Interviewer: How does a binder grip a surface where small hydrophobic patches lie among charged side chains? That is the problem at this site on the ribonuclease VapC from Cyanophyceae.

The target sequence is: MKILYDTSVLIAALLVEHTSHNLAFPKLELARRGEVKGYISTHSLAEIYAVITRLPQPLRVLPAEAEVAIADLLEYLEPVPLLTQEYQKAIALMTTQKLGGGGIFDAVIAQAALKVEADCILTLNPKDFTRLGDEIAVRVQMPE

The starting minibinder, 88 residues long, is: MIFLQLRYIAQILAQGPTADQVRRAEAVLDELQEIMDSGEDPSPDRMLRLQRRVKDLRDAVAQGGGPPDPGAAAVRERAEAMVRRAMQ

The two are predicted to dock like this:
Amino acid sequence: MKILYDTSVLIAALLVEHTSHNLAFPKLELARRGEVKGYISTHSLAEIYAVITRLPQPLRVLPAEAEVAIADLLEYLEPVPLLTQEYQKAIALMTTQKLGGGGIFDAVIAQAALKVEADCILTLNPKDFTRLGDEIAVRVQMPE
Amino acid sequence: MIFLQLRYIAQILAQGPTADQVRRAEAVLDELQEIMDSGEDPSPDRMLRLQRRVKDLRDAVAQGGGPPDPGAAAVRERAEAMVRRAMQ
């Protein structure tokens, strides 16, 4: 089974204070233990860093700690970069659905899932992905 | 990521825990140290139970309930050292 982990699930799994931690953490552990093939969009690397280094105390993660946490994820999550044409496909997902704004980054993540033929896009924000069309929507799951 | 939990415990310990709360933090640090020393993968359920204890400790410290224990500084320093070890 091939799972692309959306940024929202990864942040929830990393942070014990996250309201969805108890659901997200076991799902990430499946990839770390090799029970599923886990993927991460290279865009999510930047998003994780940006979010966890800006948290208020007591949750604050130092820049060096964030770097180590991201490196640790990459030990078992395969990074999925996008080339120019694949960004253009992500933009097409948005324009076909007449969507604008920051949802483009979810479309980039969704396109990464299509690139590696992921069976599942695991996210805490299913509507942000299902609105990108049926090909994406059939793959979308929440941790349960 | 054991080191993120250790960092979080260290920050909780900076918020004026009572002596009982310091002992509760030490018990969690003891189990995390055992996991680190063993080199074996802890089960997800074991980790979730530890994480719940950390959240309960945070909530208890935030509510207060007694004089701060001056011994918290030493336990905080232990947690900080464990962070550095876990990050290697």
């Amino acid at each position: 089974m091939k799972i692309l982990y959306d940024t929202s699930v990864l942040i929830a799994a990393l942070l014990v204070e996250h309201t969805s931690h108890n659901l997200a953490f076991p799902k990430l552990e499946l990839a770390r233990r090799g029970e599923v093939k886990g993927y991460i969009s290279t865009h999510s690397l930047a998003e994780i860093y940006a979010v966890i280094t800006r948290l208020p105390q007591p949750l604050r993660v130092l820049p060096a700690e964030a770097e180590v946490a991201i490196a640790d994820l990459l030990e078992y999550l395969e990074p999925v970069p996008l080339l120019t044409q694949e960004y253009q496909k992500a933009i097409a997902l948005m324009t076909t659905q007449k969507l604008g704004g920051g949802g483009i980054f979810d479309a980039v993540i969704a396109q990464a899932a299509l690139k590696v033929e992921a069976d599942c896009i695991l996210t805490l924000n299913p509507k942000d992905f299902t609105r990108l069309g049926d090909e994406i929507a059939v793959r979308v799951q929440m941790p349960e | 990521m054991i080191f993120l939990q250790l960092r979080y415990i260290a920050q909780i310990l900076a918020q004026g825990p009572t002596a009982d709360q310091v002992r509760r933090a030490e018990a969690v640090l003891d189990e995390l140290q055992e996991i680190m020393d063993s080199g074996e993968d802890p089960s997800p359920d074991r980790m979730l139970r530890l994480q719940r204890r950390v959240k309960d400790l945070r909530d208890a410290v935030a509510q207060g309930g007694g004089p701060p224990d001056p011994g918290a500084a030493a336990v905080r320093e232990r947690a900080e050292a464990m962070v550095r070890r876990a990050m290697q």

Designer: It has to cover nonpolar surface without stranding the polar groups that lose their water. The structures and binding effects discussed here are computed predictions, not experimental findings.

Interviewer: What does the replacement F3->L do in the binder's first helix?

Designer: The mutant ranks higher and becomes the parent sequence, the one that later replacements build on. Leucine keeps phenylalanine's contacts with target E65 and V68 but gives up A69, which binder L4 takes over. Binder K55 also reaches target E17, and binder Q11 gains a hydrogen bond to the backbone of target P58. A smaller side chain may let the helix settle better.

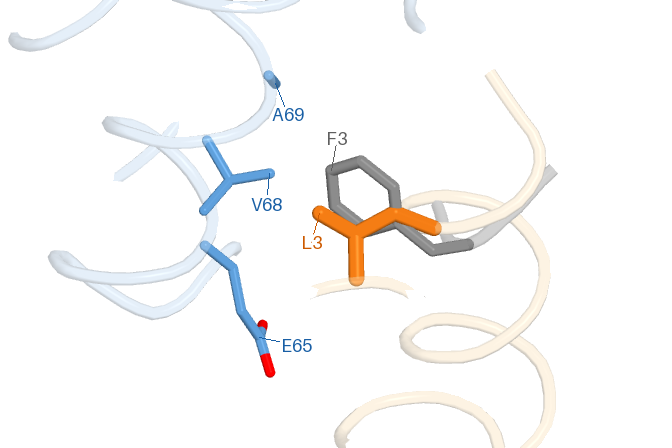
F3->L beside target E65, V68 and A69, with the old side chain gray, the new one orange and target residues blue. Throughout, dashed lines are the polar contacts of just the one model drawn; the discussion ignores those that don't recur across predictions.

Interviewer: And L4->Y, next door?

Designer: It ranks far lower. Binder L4 sits against target L14, V61 and A69, a nonpolar patch probably too tight for a ring carrying a hydroxyl. The mutant has no reliable predicted placement, so L4 stays.

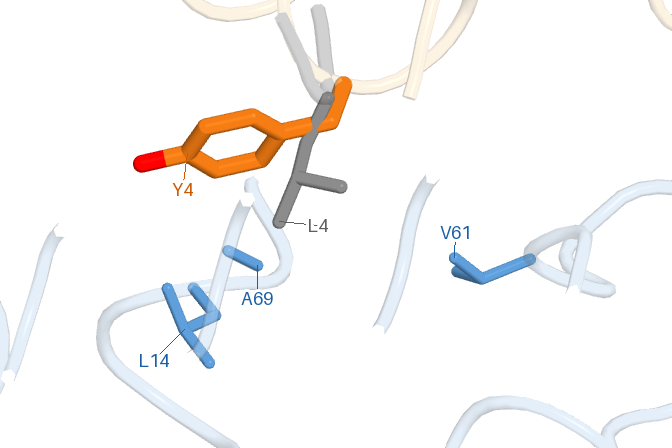
L4->Y with target L14, V61 and A69.

Interviewer: What about K55->Q, in the third helix?

Designer: Predicted binding is much weaker. Binder K55 lies against target E17, and with glutamine the binding arrangement becomes uncertain. No salt bridge is modelled for the lysine, but its positive charge plausibly suits that acidic neighbor.

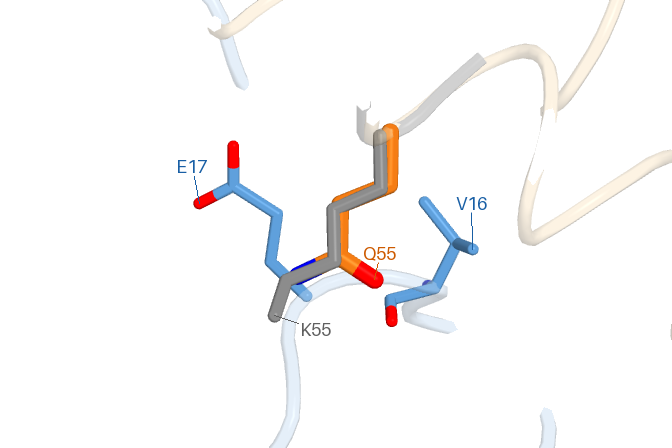
K55->Q with target V16 and E17.

Interviewer: How does K55->N compare with the parent sequence?

Designer: It also ranks far lower, with no dependable pose. Both amides are neutral and shorter than lysine, so charge, reach or both may matter beside target E17. K55 is kept.

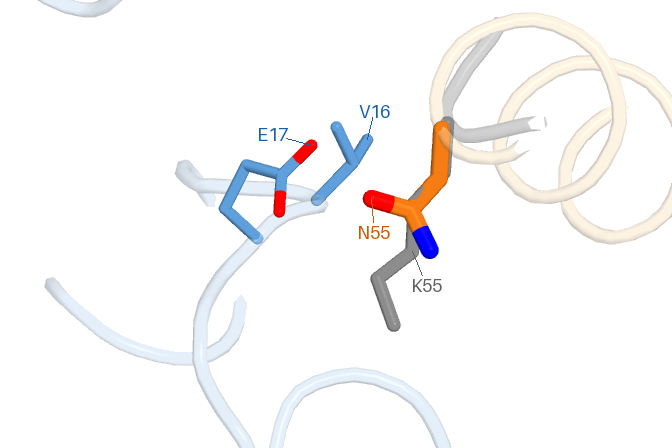
K55->N, overlaid on the parent pose, with target V16 and E17.

Interviewer: Back in the first helix, what comes of I12->V?

Designer: This mutant is predicted to bind much more weakly. Binder I12 only grazes target P58, yet with valine the binder cannot be placed with confidence. The contacts do not explain so large an effect.

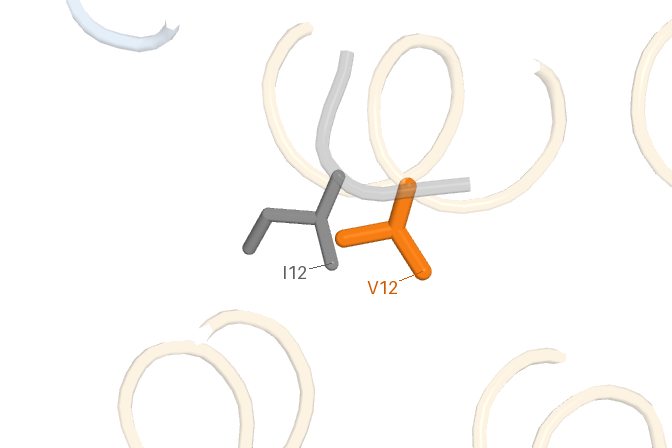
I12->V, with no target residue near enough to draw.

Interviewer: And Y8->R, one turn earlier?

Designer: It ranks far lower. Binder Y8 rests against target V16, E17, P58 and L59, and hydrogen bonds to E17. Arginine could in principle pair with that glutamate, but no convincing complex emerges, perhaps because a charge fits poorly on this largely nonpolar stretch.

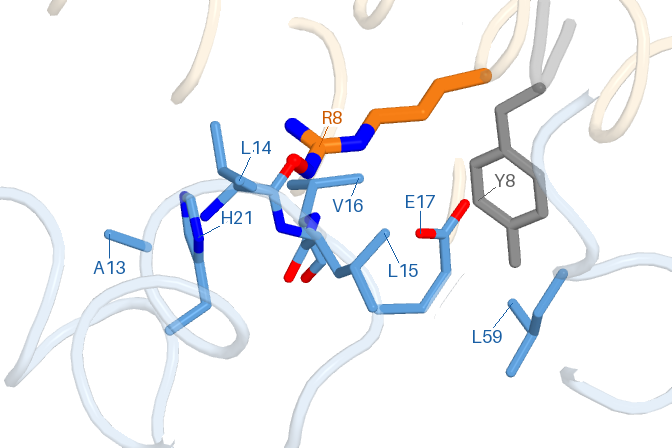
Y8->R amid target residues including L14, V16, E17 and L59.

Interviewer: What happens with Q51->I, in the third helix?

Designer: Binding is predicted to be far weaker. Binder Q51 touches target V16 and F25 while hydrogen bonding to H21. Isoleucine cannot make that bond, which may be why its complex is poorly defined.

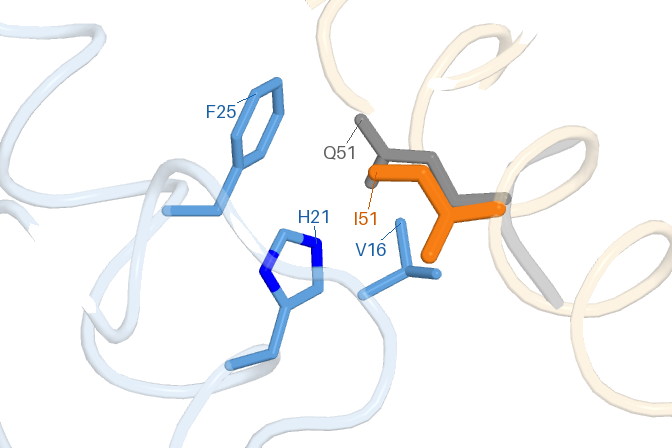
Q51->I, overlaid on the parent pose, with target V16, H21 and F25.

Interviewer: What about Q11->N, in the first helix?

Designer: That mutant ranks far higher and is the new parent sequence. Asparagine does what glutamine does: it hydrogen bonds to target Q57 and the backbone of P58 and R60, and leans on P58. The differences lie nearby. Binder I12 and Q15 now pack against target P58, binder R58 packs against target E17, and binder D59 no longer sits close to that like-charged glutamate. The shorter amide may draw the helix closer to the target loop.

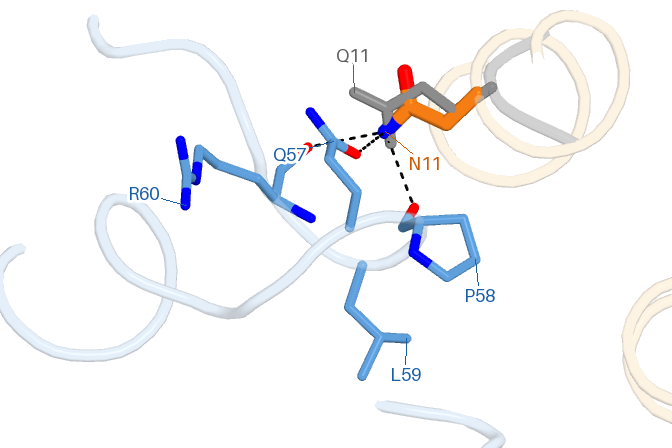
Q11->N with target Q57, P58, L59 and R60.

Interviewer: How does Y8->L fare on that background?

Designer: It ranks far lower, and its placement is unreliable. Leucine cannot supply tyrosine's hydrogen bond to target E17 and probably covers less of V16, P58 and L59. This parent sequence keeps Y8.

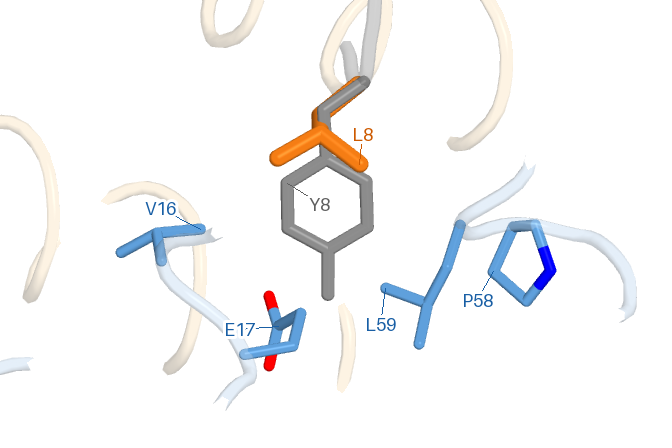
Y8->L with target V16, E17, P58 and L59.

Interviewer: And Q51->L?

Designer: Much weaker binding is predicted, with no settled pose. Leucine and isoleucine branch differently but fare alike, which suggests that nonpolar contact with target V16 and F25 cannot replace the hydrogen bond to H21.

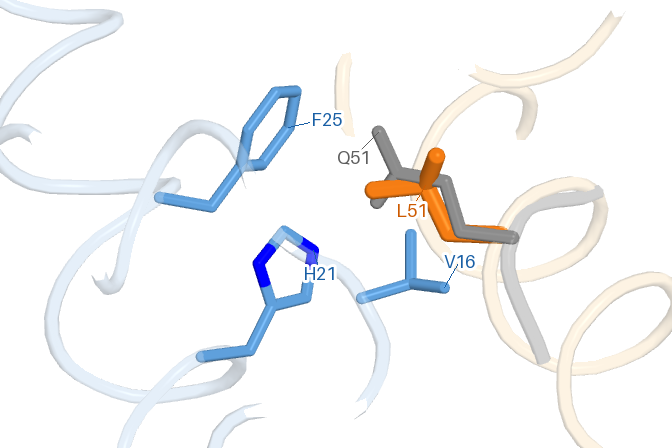
Q51->L, overlaid on the parent pose, with target V16, H21 and F25.

Interviewer: What does the reversal L3->F do now?

Designer: It ranks lower, so L3 remains. The ring regains target A69 and binder M1 picks up target L14, but binder L4 loses A69, and binder P44 loses target E29 and R33. As in the earlier comparison, bulk here seems to cost contacts elsewhere.

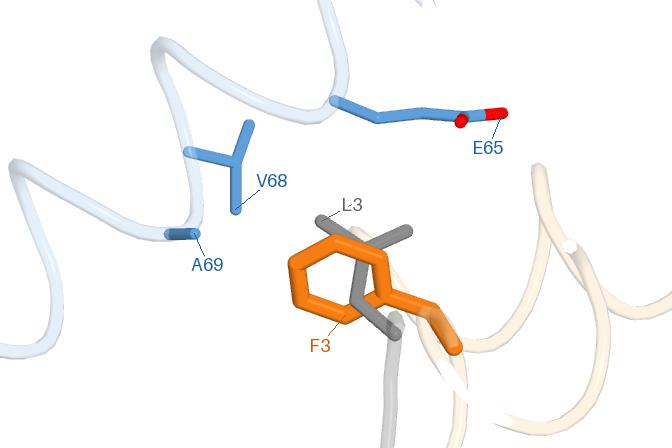
L3->F with target E65, V68 and A69.

Interviewer: And Y8->R, with binder N11 in place?

Designer: Again it ranks far lower, without a trustworthy complex. Tyrosine's contacts are the same as before, and the likely objection is still a charge against target V16, P58 and L59.

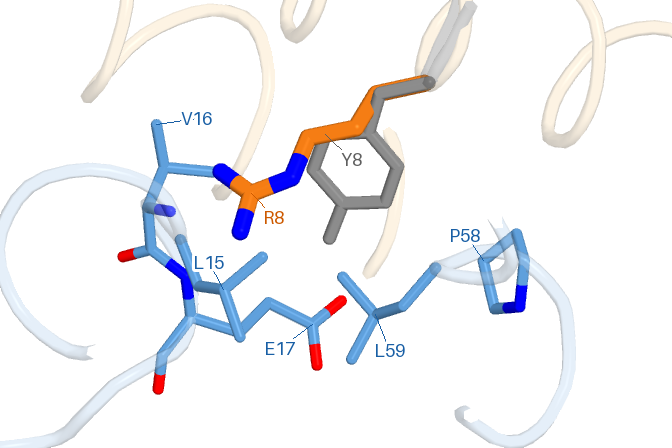
Y8->R, overlaid on the parent pose, with target L15, V16, E17, P58 and L59.

Interviewer: What about M47->V, in the third helix?

Designer: It is predicted to bind much more weakly. Both side chains touch target F25, but binder M1 leaves target A69 and D72 for F25. Added packing by binder D41 on target R32 and binder Q51 on target H21 does not compensate. Short, branched valine may cover the ring less well than methionine, prompting the rearrangement.

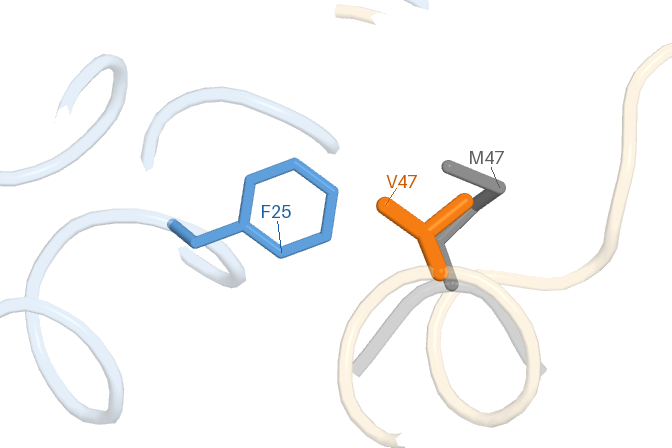
M47->V with target F25.

Interviewer: How about M87->W, in the fourth helix?

Designer: The mutant ranks far lower. Flexible binder M87 lies along target A64, E65 and V68, and a rigid indole is probably too bulky for that helical surface. The mutant's pose is too uncertain to confirm this.

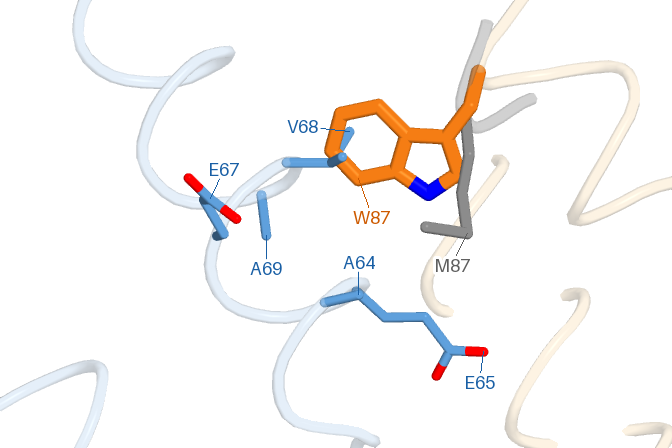
M87->W, overlaid on the parent pose, with target residues including A64, E65 and V68.

Interviewer: And Q15->D, in the loop after the first helix?

Designer: It ranks about the same, and the parent sequence is unchanged. Glutamine touches target P58, whereas aspartate has no lasting target contact, and binder Q51 adds packing against target H21. The contact from this loop position appears to matter little.

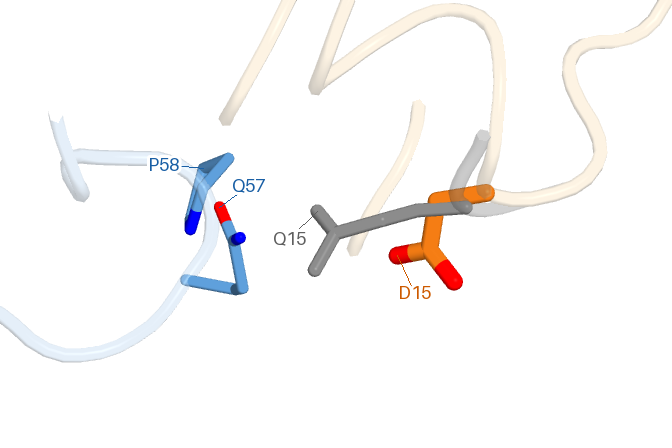
Q15->D with target Q57 and P58.

Interviewer: What does L48->I do in the third helix?

Designer: Predicted binding is weaker, so L48 stays. Either isomer contacts target F25, but with isoleucine binder P44 loses target E29, and binder D59 approaches the like charge of target E17. Branching next to the backbone may shift how the helix sits.

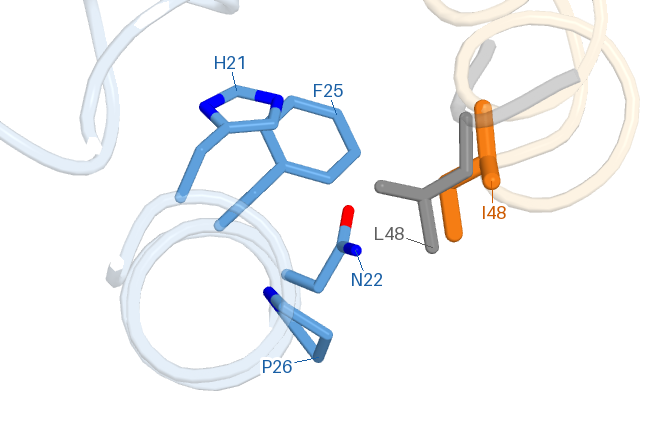
L48->I with target H21, N22, F25 and P26.

Interviewer: And R58->L, farther along that helix?

Designer: It ranks higher and is carried forward. Arginine forms a salt bridge with target E17 and packs against E17 and P58. Leucine gives up the bridge, keeps the packing and adds target L59, so nonpolar coverage seems worth more here than the ion pair. Binder Y8 also lets go of target E17 and hydrogen bonds to the backbone of target L14, while binder K55 gains target V16. The gain comes even though binder L4 loses target A69 and binder D59 nears target E17.

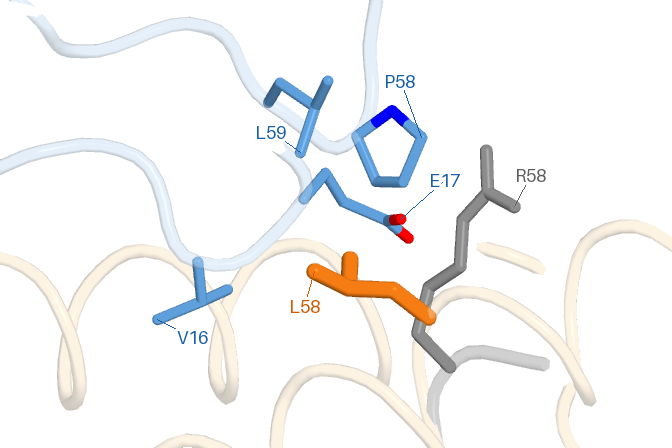
R58->L with target V16, E17, P58 and L59.

Interviewer: What does Y8->L do in this parent sequence?

Designer: It is predicted to bind more tightly, and becomes the parent sequence. Leucine keeps target L59 but loses tyrosine's contact with V16 and its bond to the L14 backbone. Binder Q5 takes up target V16, binder L4 regains target A69, and binder Q51 packs against target H21. Binder D59 and L58 both move off target E17, and binder K55 leaves target V16.

The same replacement ranks far lower when the binder has R58, and that is the only difference between the two backgrounds. Perhaps once binder L58 covers target L59 and the tyrosine no longer bonds to target E17, the ring becomes dispensable.

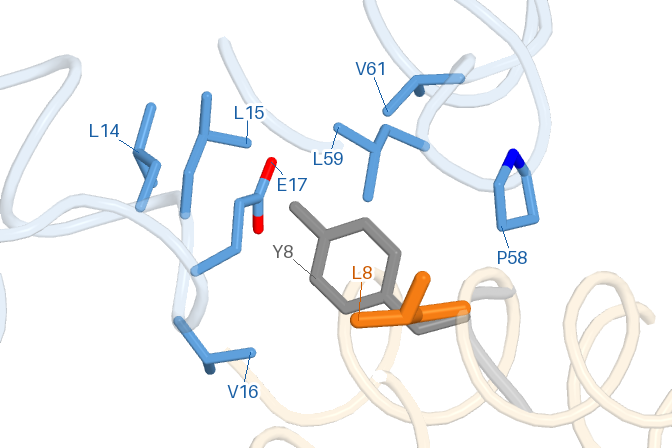
Y8->L amid target residues including L14, V16, E17 and L59.

Interviewer: What about L3->R?

Designer: It ranks lower, and L3 is retained. Arginine keeps target V68 and forms a salt bridge with D72, but loses E65. Binder M1 trades target A69 and D72 for L14. The new ion pair apparently does not repay the lost packing.

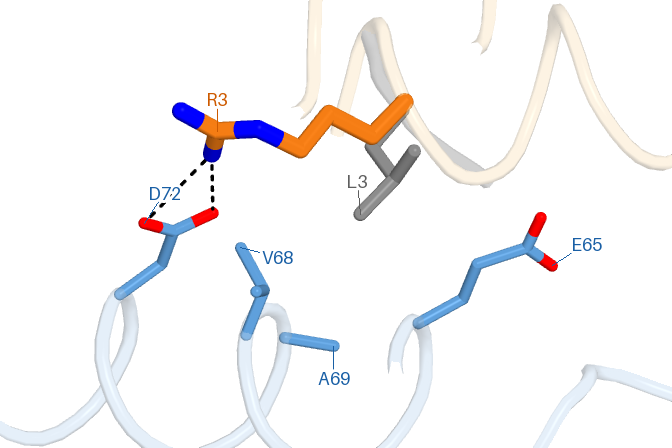
L3->R with target E65, V68, A69 and D72.

Interviewer: Which design is best overall?

Designer: The one carrying F3->L/Y8->L/Q11->N/R58->L. It ranks far higher than the start, and its interface is predicted with confidence.

Its sequence is: MILLQLRLIANILAQGPTADQVRRAEAVLDELQEIMDSGEDPSPDRMLRLQRRVKDLLDAVAQGGGPPDPGAAAVRERAEAMVRRAMQ

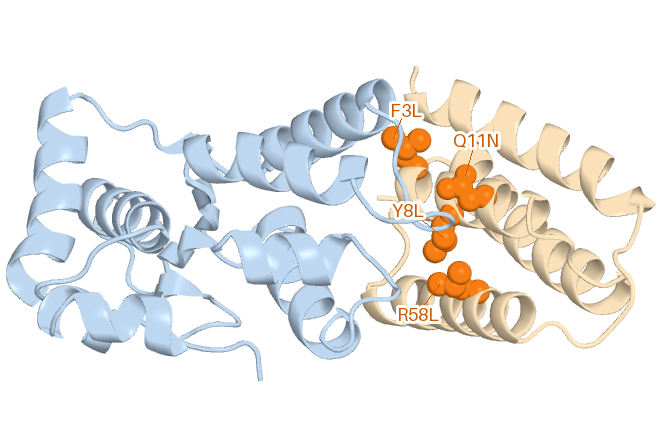
The whole final complex, with the target pale blue, the binder pale orange and the side chains that differ from the start as orange spheres.

Interviewer: So what does this target want from a binder?

Designer: The predictions favor medium-sized nonpolar side chains on its hydrophobic patches: binder L3 and M87 by target E65 and V68, binder L4 on target L14, V61 and A69, and binder M47 and L48 on target F25. Target L59 is best covered by leucines at binder positions 58 and 8, with L8 favored only once L58 is present.

Among polar groups, they favor a short amide at binder 11 for the target loop from Q57 to R60, glutamine at binder 51 for target H21, and lysine at binder 55 beside target E17. Salt bridges from binder R7 to target E65 and from binder D41 to target R32 and R33 are also modelled, though no mutant tests them.

On the binder, the predictions argue against aromatic bulk at 3, 4 and 87, arginine at 3 and 8, aliphatic side chains at 51, neutral amides at 55, valine at 12, and branching next to the backbone at 47 and 48.